# Matching a Nanobody to a Surface of Lysines and Greasy Side Chains

A protein surface that mixes positive charge with greasy patches sets a binder two problems at once. Nonpolar side chains must cover the greasy parts, while charged ones must meet opposite charges without crowding like ones. This tutorial follows one nanobody through a series of mutations that test how well each position does its share. The target is a phosphate ABC transporter substrate-binding protein from Gammaproteobacteria, the kind of protein that captures phosphate and hands it to a membrane transporter.

All structures and binding effects described here were computed from structural models; none was measured.

Target sequence: MRKILCTILFLSFSTSTLAEISVIVHKGNTNSFNKNVISNIFLGKIKTFPDGSVAIPIKQEDESINTRFSVEALKKSPSQLKAYWAKLLFTGKGIPPKAVANDIEVLELVNSNPNIIGYIDSNKVTDSVKVIATY

Starting nanobody sequence: QVQLQESGGGLEQPGGSLRLSCATSGVLSDIDLIGWYRQAPGKQRELVATFLSEGDIYYADFVEGRFTISRDNAKNTVYLQMNGLRPEDTAVYYCHAIRLDLRTIRLNEYWGQGTQVTVSS

Co-folded model of the target and the binder:
Amino acid sequence: MRKILCTILFLSFSTSTLAEISVIVHKGNTNSFNKNVISNIFLGKIKTFPDGSVAIPIKQEDESINTRFSVEALKKSPSQLKAYWAKLLFTGKGIPPKAVANDIEVLELVNSNPNIIGYIDSNKVTDSVKVIATY
Amino acid sequence: QVQLQESGGGLEQPGGSLRLSCATSGVLSDIDLIGWYRQAPGKQRELVATFLSEGDIYYADFVEGRFTISRDNAKNTVYLQMNGLRPEDTAVYYCHAIRLDLRTIRLNEYWGQGTQVTVSS
């Protein structure tokens, strides 16, 4: 008698969860922020924090977090954001945010410079910086 | 503090090719924006192609896939490969760079002297 072994195949489905993005500033930054002010800074529409100090937005080289920030915070596809910045650059109206390598570099710059505003994976936030919004 | 030196311009026939080079005096990876502008006689300077970051490139619509920007960080050089040249591509081509110094909050803009590209009709 041959025993028939029924192999039950368990398909595990991984649910994708989108990592939350935190916008961060220097801990000494006491400005009040809303998402419009944040978007306008990252789009170069305003060049200062509400208190009049210079605001310098930085971005990352990591395509995944950049794409999510562009879509969710800036309401632009990556191609729309590229065209937006090319137009501003060509007309002398602004330059895109300086790109840095990763979350660690963003944290170091924000912690050391009160003029810098950046964004990182919320899971990478430390208490060395101040979170002003999440997406 | 950054010096830009263009080379590789010249006279070509329609449909021909040229490769422009922009040698930088500093470390290319320290430059935030670098690319090419052109200025034809009697026209305003216009963006041709630029790196918006190391991994993000913009081409003007008139390029129509004919030009390719590239970089060699080891040689501190940016290139513009120009194929399918047309008489309307006749211009002085300028290398343009921007460096933002995050320590001093200074934006520094640099232009090369330009290289002439002439496409006969």

On the target, L89, F90, I95 and P96 offer nonpolar surface, K59, K82 and K98 bring positive charge, and E61 adds a negative one. The nanobody met them with its three binding loops, CDR1, CDR2 and CDR3, and a little framework. Each step below was compared with the best design so far.

## The CDR3 flank beside I95

Binding was evaluated for I98P/L107Y, which was predicted to hurt binding, so the starting design stood. Both CDR3 residues had packed on the target's I95, and both replacements still did. The change showed up in CDR1, where the binder's D32 lost its packing on K98 and came close to E61, although its side chain gained an H-bond to the backbone of A99. The new proximity of two negative charges may have contributed, but the two mutations were not separated.

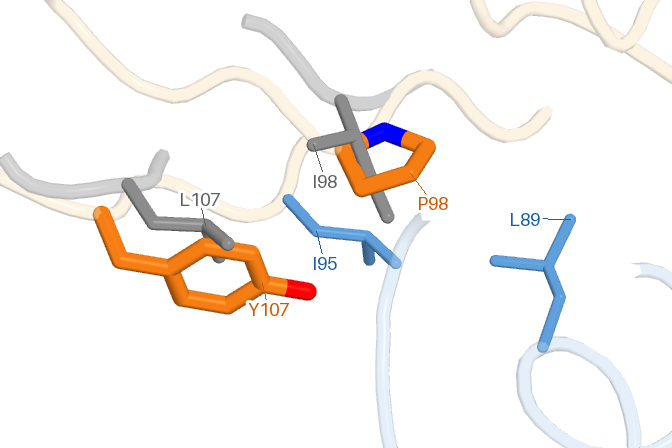
Close-up of I98P/L107Y beside target residues L89 and I95, with the old side chains gray, the new ones orange and the target's residues blue. The close-ups each come from a single predicted structure, whose polar contacts are dashed; a bond that most other predictions lack is treated as absent in the text.

Against the target, the I57T/I105L/L107Q variant was predicted to perform better than the best design so far, and it became the new best. In CDR2, T57 kept the backbone H-bond to K82 that I57 had made. In CDR3, L105 still packed on V54 and N115 but gave up I56, and Q107 stayed against I95 as L107 had. These contacts do not explain the gain, and no single mutation can claim it.

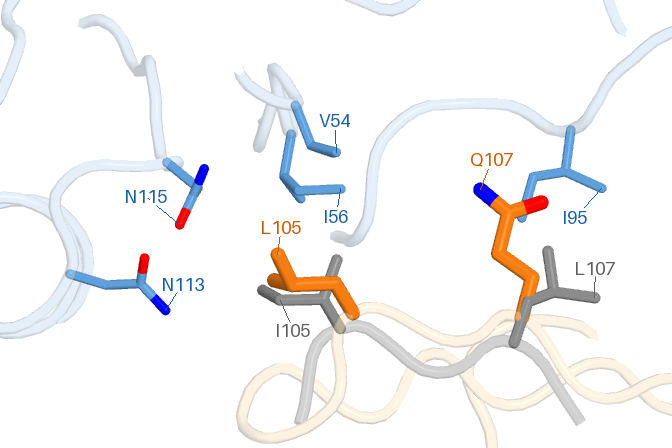
Close-up of I105L/L107Q with target residues V54, I56, I95, N113 and N115.

## CDR1 and CDR2 across the middle of the site

Upon L33I/S53D, the complex was predicted to form as readily as before, and the best design so far was kept. In CDR1, L33 had packed on I95 and P96; I33 touched L89 and P96 instead, still a nonpolar side chain on nonpolar surface. In CDR2, S53 had H-bonded to E61, whereas D53 formed a salt bridge with K59 and packed on K59 and A99. The neighboring E54 lost its backbone H-bond to E61, which may have offset the new charge pairing.

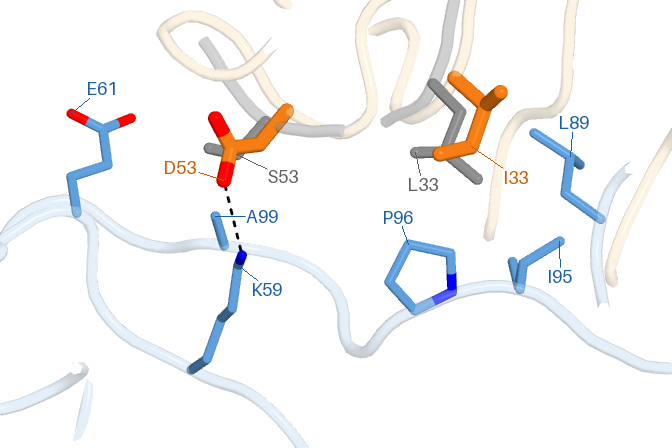
Close-up of L33I/S53D with target residues K59, E61, L89, I95, P96 and A99.

In silico, the Y58E variant's predicted affinity declined sharply relative to the best design so far, and the mutation was dropped. Y58, in CDR2, had packed on K82 and A86. E58 kept both, reached F90 and even gained a salt bridge with K82. Elsewhere, E54 lost its backbone H-bond to E61, and L102 lost its packing on L109. A likely reason is that a charged side chain is a poor substitute for an aromatic ring next to nonpolar A86 and F90, and one salt bridge did not make up for it.

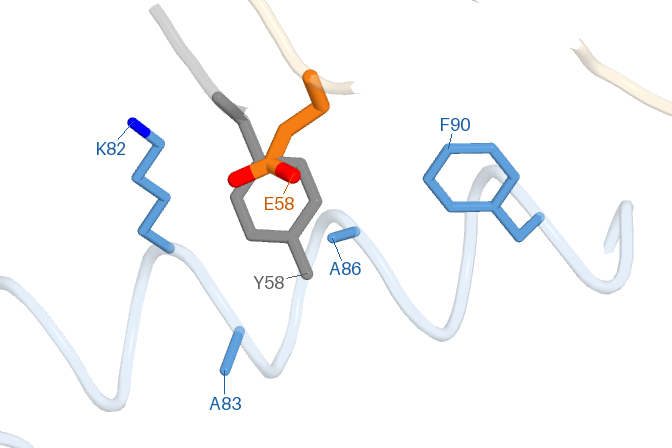
Close-up of Y58E with target residues K82, A83, A86 and F90.

## The core of CDR3

Bottom line on L100Y/L102R/L105P: much poorer predicted binding, and the best design so far stayed in place. L100 had packed on K98. L102 had packed on K98, L109 and I116 and made a backbone H-bond to N113, while L105 had packed on V54 and N115. The model could not place the three replacements reliably, so their contacts cannot be described. One possible factor is that R102 put a positive charge where a nonpolar side chain had sat beside positive K98, but the three mutations came together.

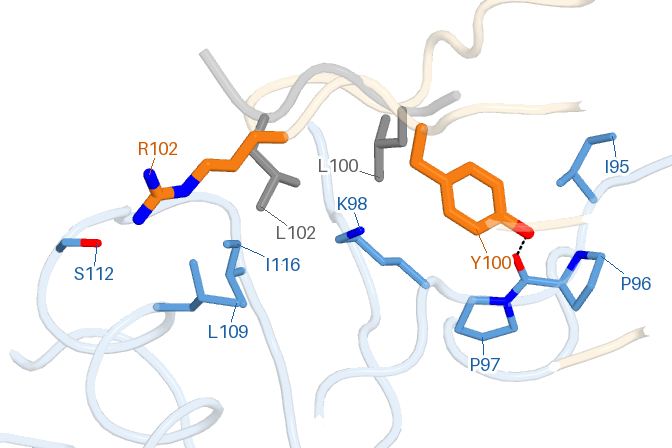
Close-up of L100Y/L102R with target residues I95, P96, P97, K98, L109, S112 and I116.

Binding was evaluated for S53Y/E54R/L102Y, which was predicted to hurt binding, so none of the three was kept. Y53 packed on P96, P97, K98 and A99, and its side chain H-bonded to the backbone of P96 and K98. R54 replaced the E61 backbone H-bond of E54 with packing on E61 and A101 and a salt bridge with E105. Y102 kept K98, I116 and the backbone H-bond to N113, gained I56 and I58, and lost L109. D56 lost its salt bridge with K82. With so many contacts gained, the list does not explain the decline; it does show that more contacts need not mean a better predicted binder.

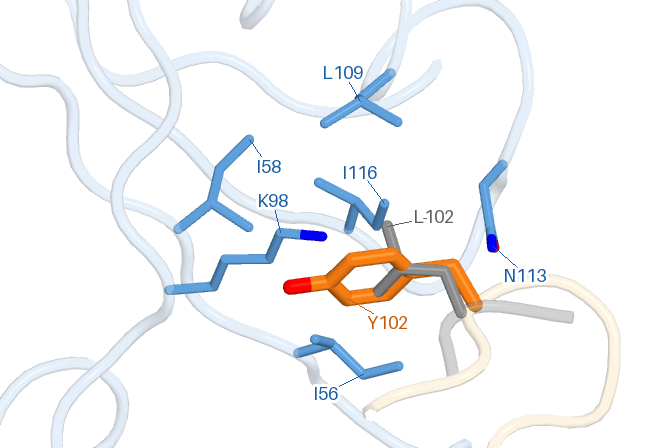
Close-up of L102Y with target residues I56, I58, K98, L109, N113 and I116.

## L33 in CDR1 and residue 54 in CDR2

Against the target, the L33N variant was predicted to perform far worse than the best design so far, which remained unchanged. L33 had packed on I95 and P96; N33 kept only P96. The effect reached CDR3, where L102 lost both its packing on L109 and its backbone H-bond to N113. Because this mutation was made alone, the result points to the position itself: a polar amide probably suits this nonpolar patch poorly.

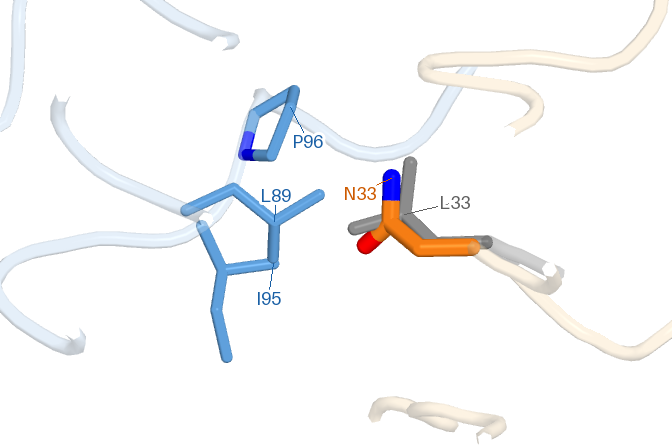
Close-up of L33N with target residues L89, I95 and P96.

Upon E54D, the complex was predicted to form far more readily, and D54 was carried forward. E54 had made a backbone H-bond to E61, yet its negative side chain sat close to that residue's like charge. D54, shorter but equally negative, formed a salt bridge with K59 and packed on A99. Around it, L47 gained L89, L52 gained P96 and Y58 gained W85, while L33 lost P96 and Q107 lost I95. Trading a repulsive neighbor for an attractive one is the simplest explanation.

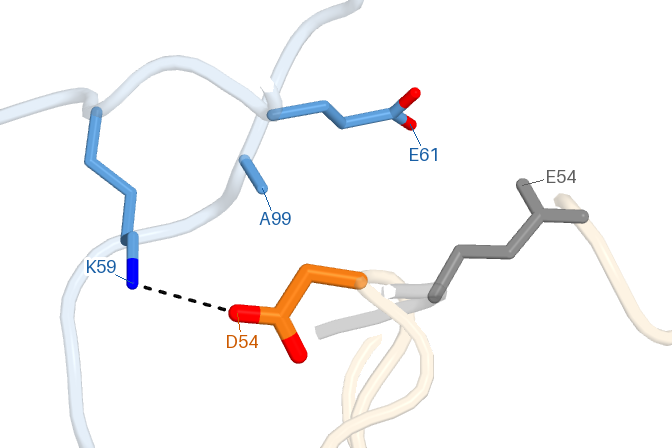
Close-up of E54D with target residues K59, E61 and A99.

## Around K98 and the CDR3 core

In silico, the D32E/L102V variant's predicted affinity declined relative to the best design so far, so both original residues were retained. D32 had packed on K98 and formed a salt bridge with it; E32 packed on I95 and K98 without the salt bridge. V102 kept the backbone H-bond to N113 and the packing on L109 but lost K98 and I116. Valine is smaller than leucine and probably covered less of the surface, though the change at D32 may have mattered too.

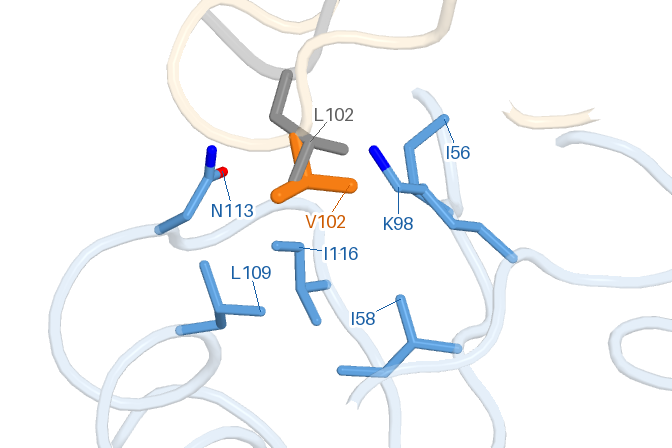
Close-up of L102V with target residues I56, I58, K98, L109, N113 and I116.

Bottom line on D56N/L105I: predicted binding was unaffected, and the pair was not carried forward. D56, in CDR2, had held a salt bridge with K82, while uncharged N56 made only marginal contact with it. In CDR3, L105 had packed on N115 alone, and I105 added I56. L100 also gained a backbone H-bond to K98. These gains may have balanced the lost charge pairing.

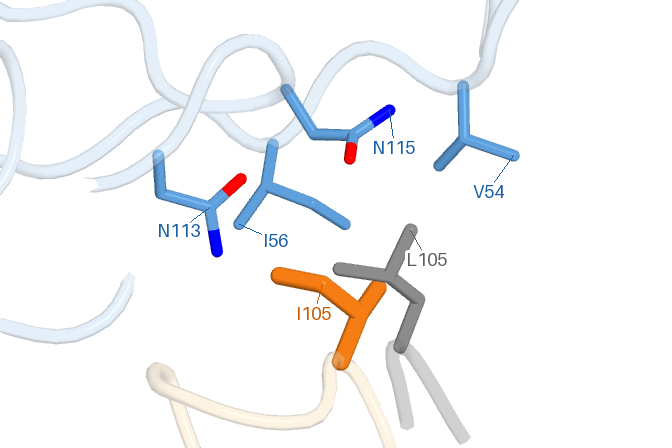
Close-up of L105I with target residues V54, I56, N113 and N115.

## CDR2 facing K59 and K82, with the tip of CDR3

Binding was evaluated for L52E/D56T, which was predicted to help binding, and the pair entered the best design so far. L52 had packed on P96; E52 kept that contact and added a salt bridge with K59. T56 gave up the salt bridge of D56 but packed on K82. Nearby, L33 regained L89, the S53 side chain H-bonded to the backbone of A99, and D54 packed on K59 as well as pairing with it. A second negative partner for K59 may account for the gain, although the two mutations were never tested apart.

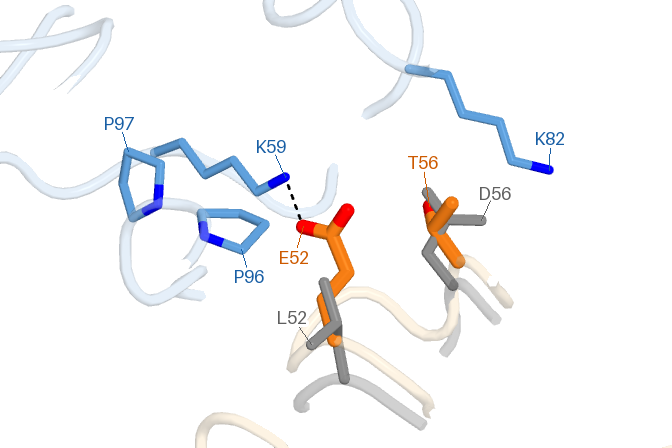
Close-up of L52E/D56T with target residues K59, K82, P96 and P97.

Against the target, the D30K/L100K variant was predicted to perform on par with the best design so far, which was kept. Residue 30 was only at the edge of K98 before and after. L100 had packed on I56; K100 packed on I95 and K98, made a backbone H-bond to K98, and used its side chain to H-bond to the backbone of P96. In exchange, S53 lost its H-bond to A99 and D54 its packing on K59. Gains and losses seem to have roughly cancelled.

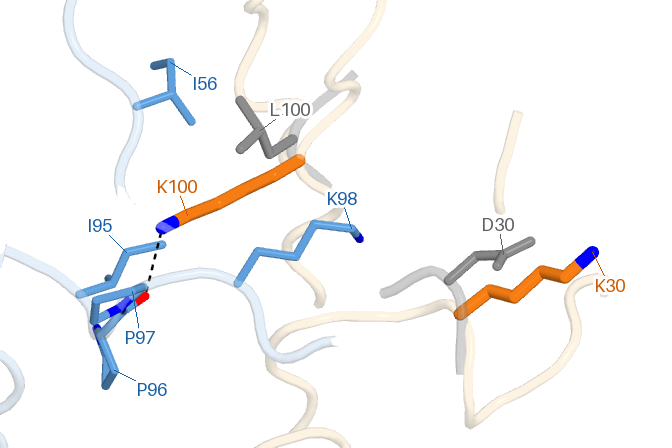
Close-up of D30K/L100K with target residues I56, I95, P96, P97 and K98.

## L102 and L33 on their own

Upon L102G, the complex was predicted to form far less readily, so L102 stayed. This leucine had packed on K98, L109 and I116 and made a backbone H-bond to N113. With glycine there, the nanobody settled in a different pose, with G102 only grazing K82. Glycine has no side chain to fill the nonpolar contact, which probably removed an anchor for the original arrangement.

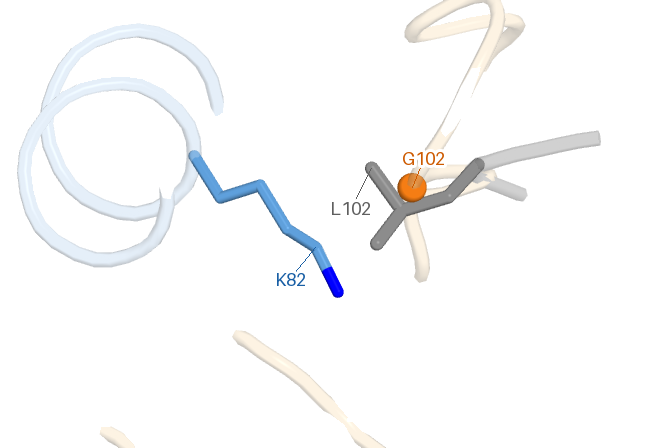
Close-up of L102G near target residue K82, with the old binder laid onto the new pose.

In silico, the L33Q variant's predicted affinity declined relative to the best design so far, and L33 was retained. L33 had packed on L89, whereas Q33 made only marginal contact with L89 and I95. As with asparagine here, a polar amide is probably a poor match for nonpolar neighbors.

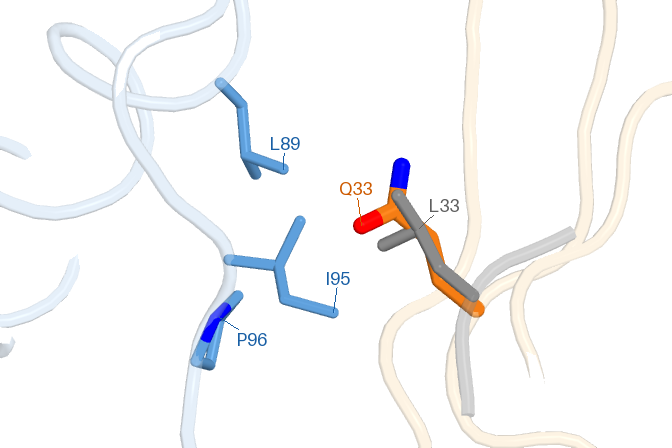
Close-up of L33Q with target residues L89, I95 and P96.

## CDR2 from K59 to K82

Bottom line on E52Y/D54N/T56I: much poorer predicted binding, and all three were discarded. E52 and D54 had both formed salt bridges with K59. Y52 packed on L89 instead, and N54 only brushed W85 and P96. I56 kept K82 and added A86. The pose shifted, and D30 gained a salt bridge with K98, but L33 and L47 lost L89. Removing both negative partners of K59 is a plausible cause, though the three mutations cannot be separated.

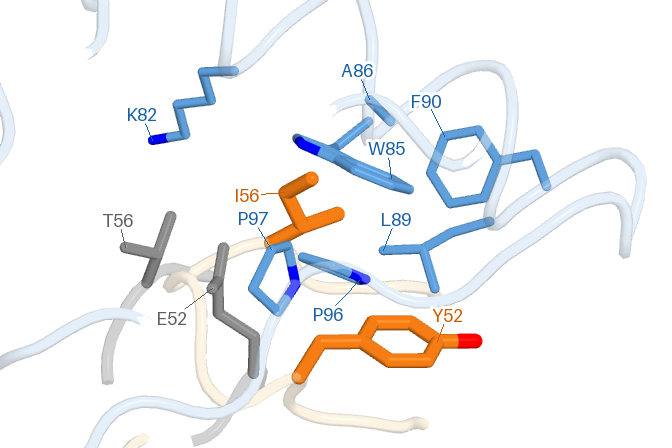
Close-up of E52Y/T56I with target residues K82, W85, A86, L89, F90, P96 and P97.

Binding was evaluated for T56Y/T57P, which was predicted neither to help nor to hurt, and the best design so far was kept. Y56 packed on K82 just as T56 had. P57 lost the backbone H-bond to K82 and had no lasting contact of its own. E52 and D54, however, each gained a salt bridge with K82, which may have compensated.

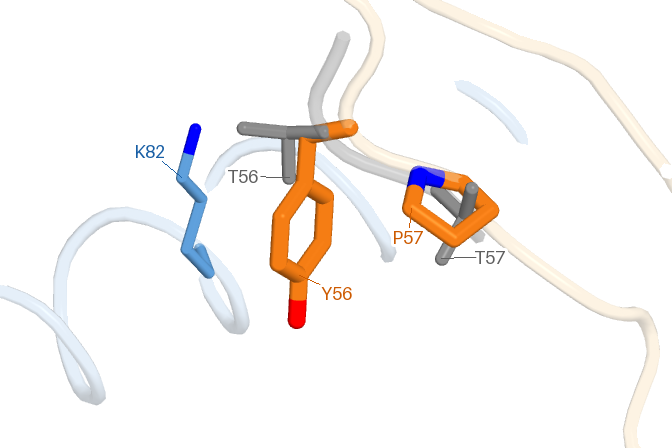
Close-up of T56Y/T57P with target residue K82.

Against the target, the T57Q/L105I variant was predicted to perform on par with the best design so far, and it was not adopted. Q57 kept the backbone H-bond to K82, which does not depend on the side chain. I105 packed on V54, I56 and N115, where L105 had touched only N115. The extra nonpolar contact brought no predicted advantage.

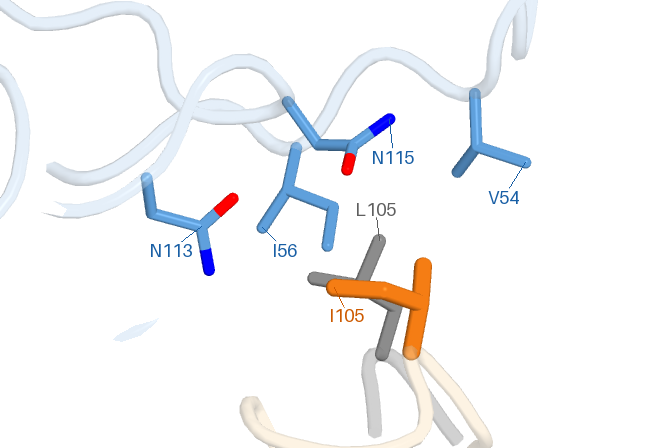
Close-up of L105I with target residues V54, I56, N113 and N115.

The overall best was therefore the design that combined I57T, I105L, L107Q, E54D, L52E and D56T, predicted to bind far better than the start.

Final nanobody sequence: QVQLQESGGGLEQPGGSLRLSCATSGVLSDIDLIGWYRQAPGKQRELVATFESDGTTYYADFVEGRFTISRDNAKNTVYLQMNGLRPEDTAVYYCHAIRLDLRTLRQNEYWGQGTQVTVSS

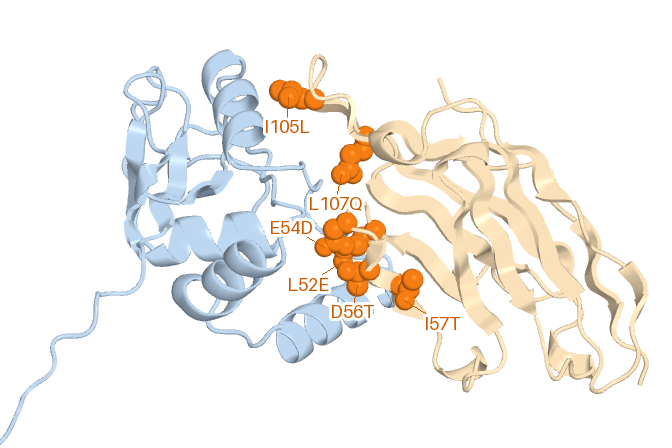
The whole final complex, with the target pale blue, the nanobody pale orange and the side chains that differ from the start shown as orange spheres.

## What this target wants from a binder

The predictions favor nonpolar side chains where the surface is greasy. Position 33 wants one against L89, I95 and P96: isoleucine was tolerated alongside S53D, while asparagine and glutamine were each unfavorable alone. Position 102 wants leucine against K98, L109 and I116. Glycine alone was strongly unfavorable, and arginine, tyrosine and valine appeared only in groups that fared worse. Position 58 wants tyrosine's aromatic ring, not glutamate, even with K82 in reach.

K59 wants negative charge. Aspartate at 54 has the clearest support, because it was tested alone and beat glutamate, which sat too near E61. Glutamate at 52 looks helpful too, but it arrived together with D56T. Aspartate at 32, paired with K98, is worth keeping, though its only replacement was tested alongside another mutation.

Other positions look more forgiving. Residues 56 and 57 accepted several side chains beside K82, and 105 accepted leucine or isoleucine. The predictions advise against polar amides at 33, lost bulk at 102, negative charge crowding E61, and counting contacts as though each were worth the same.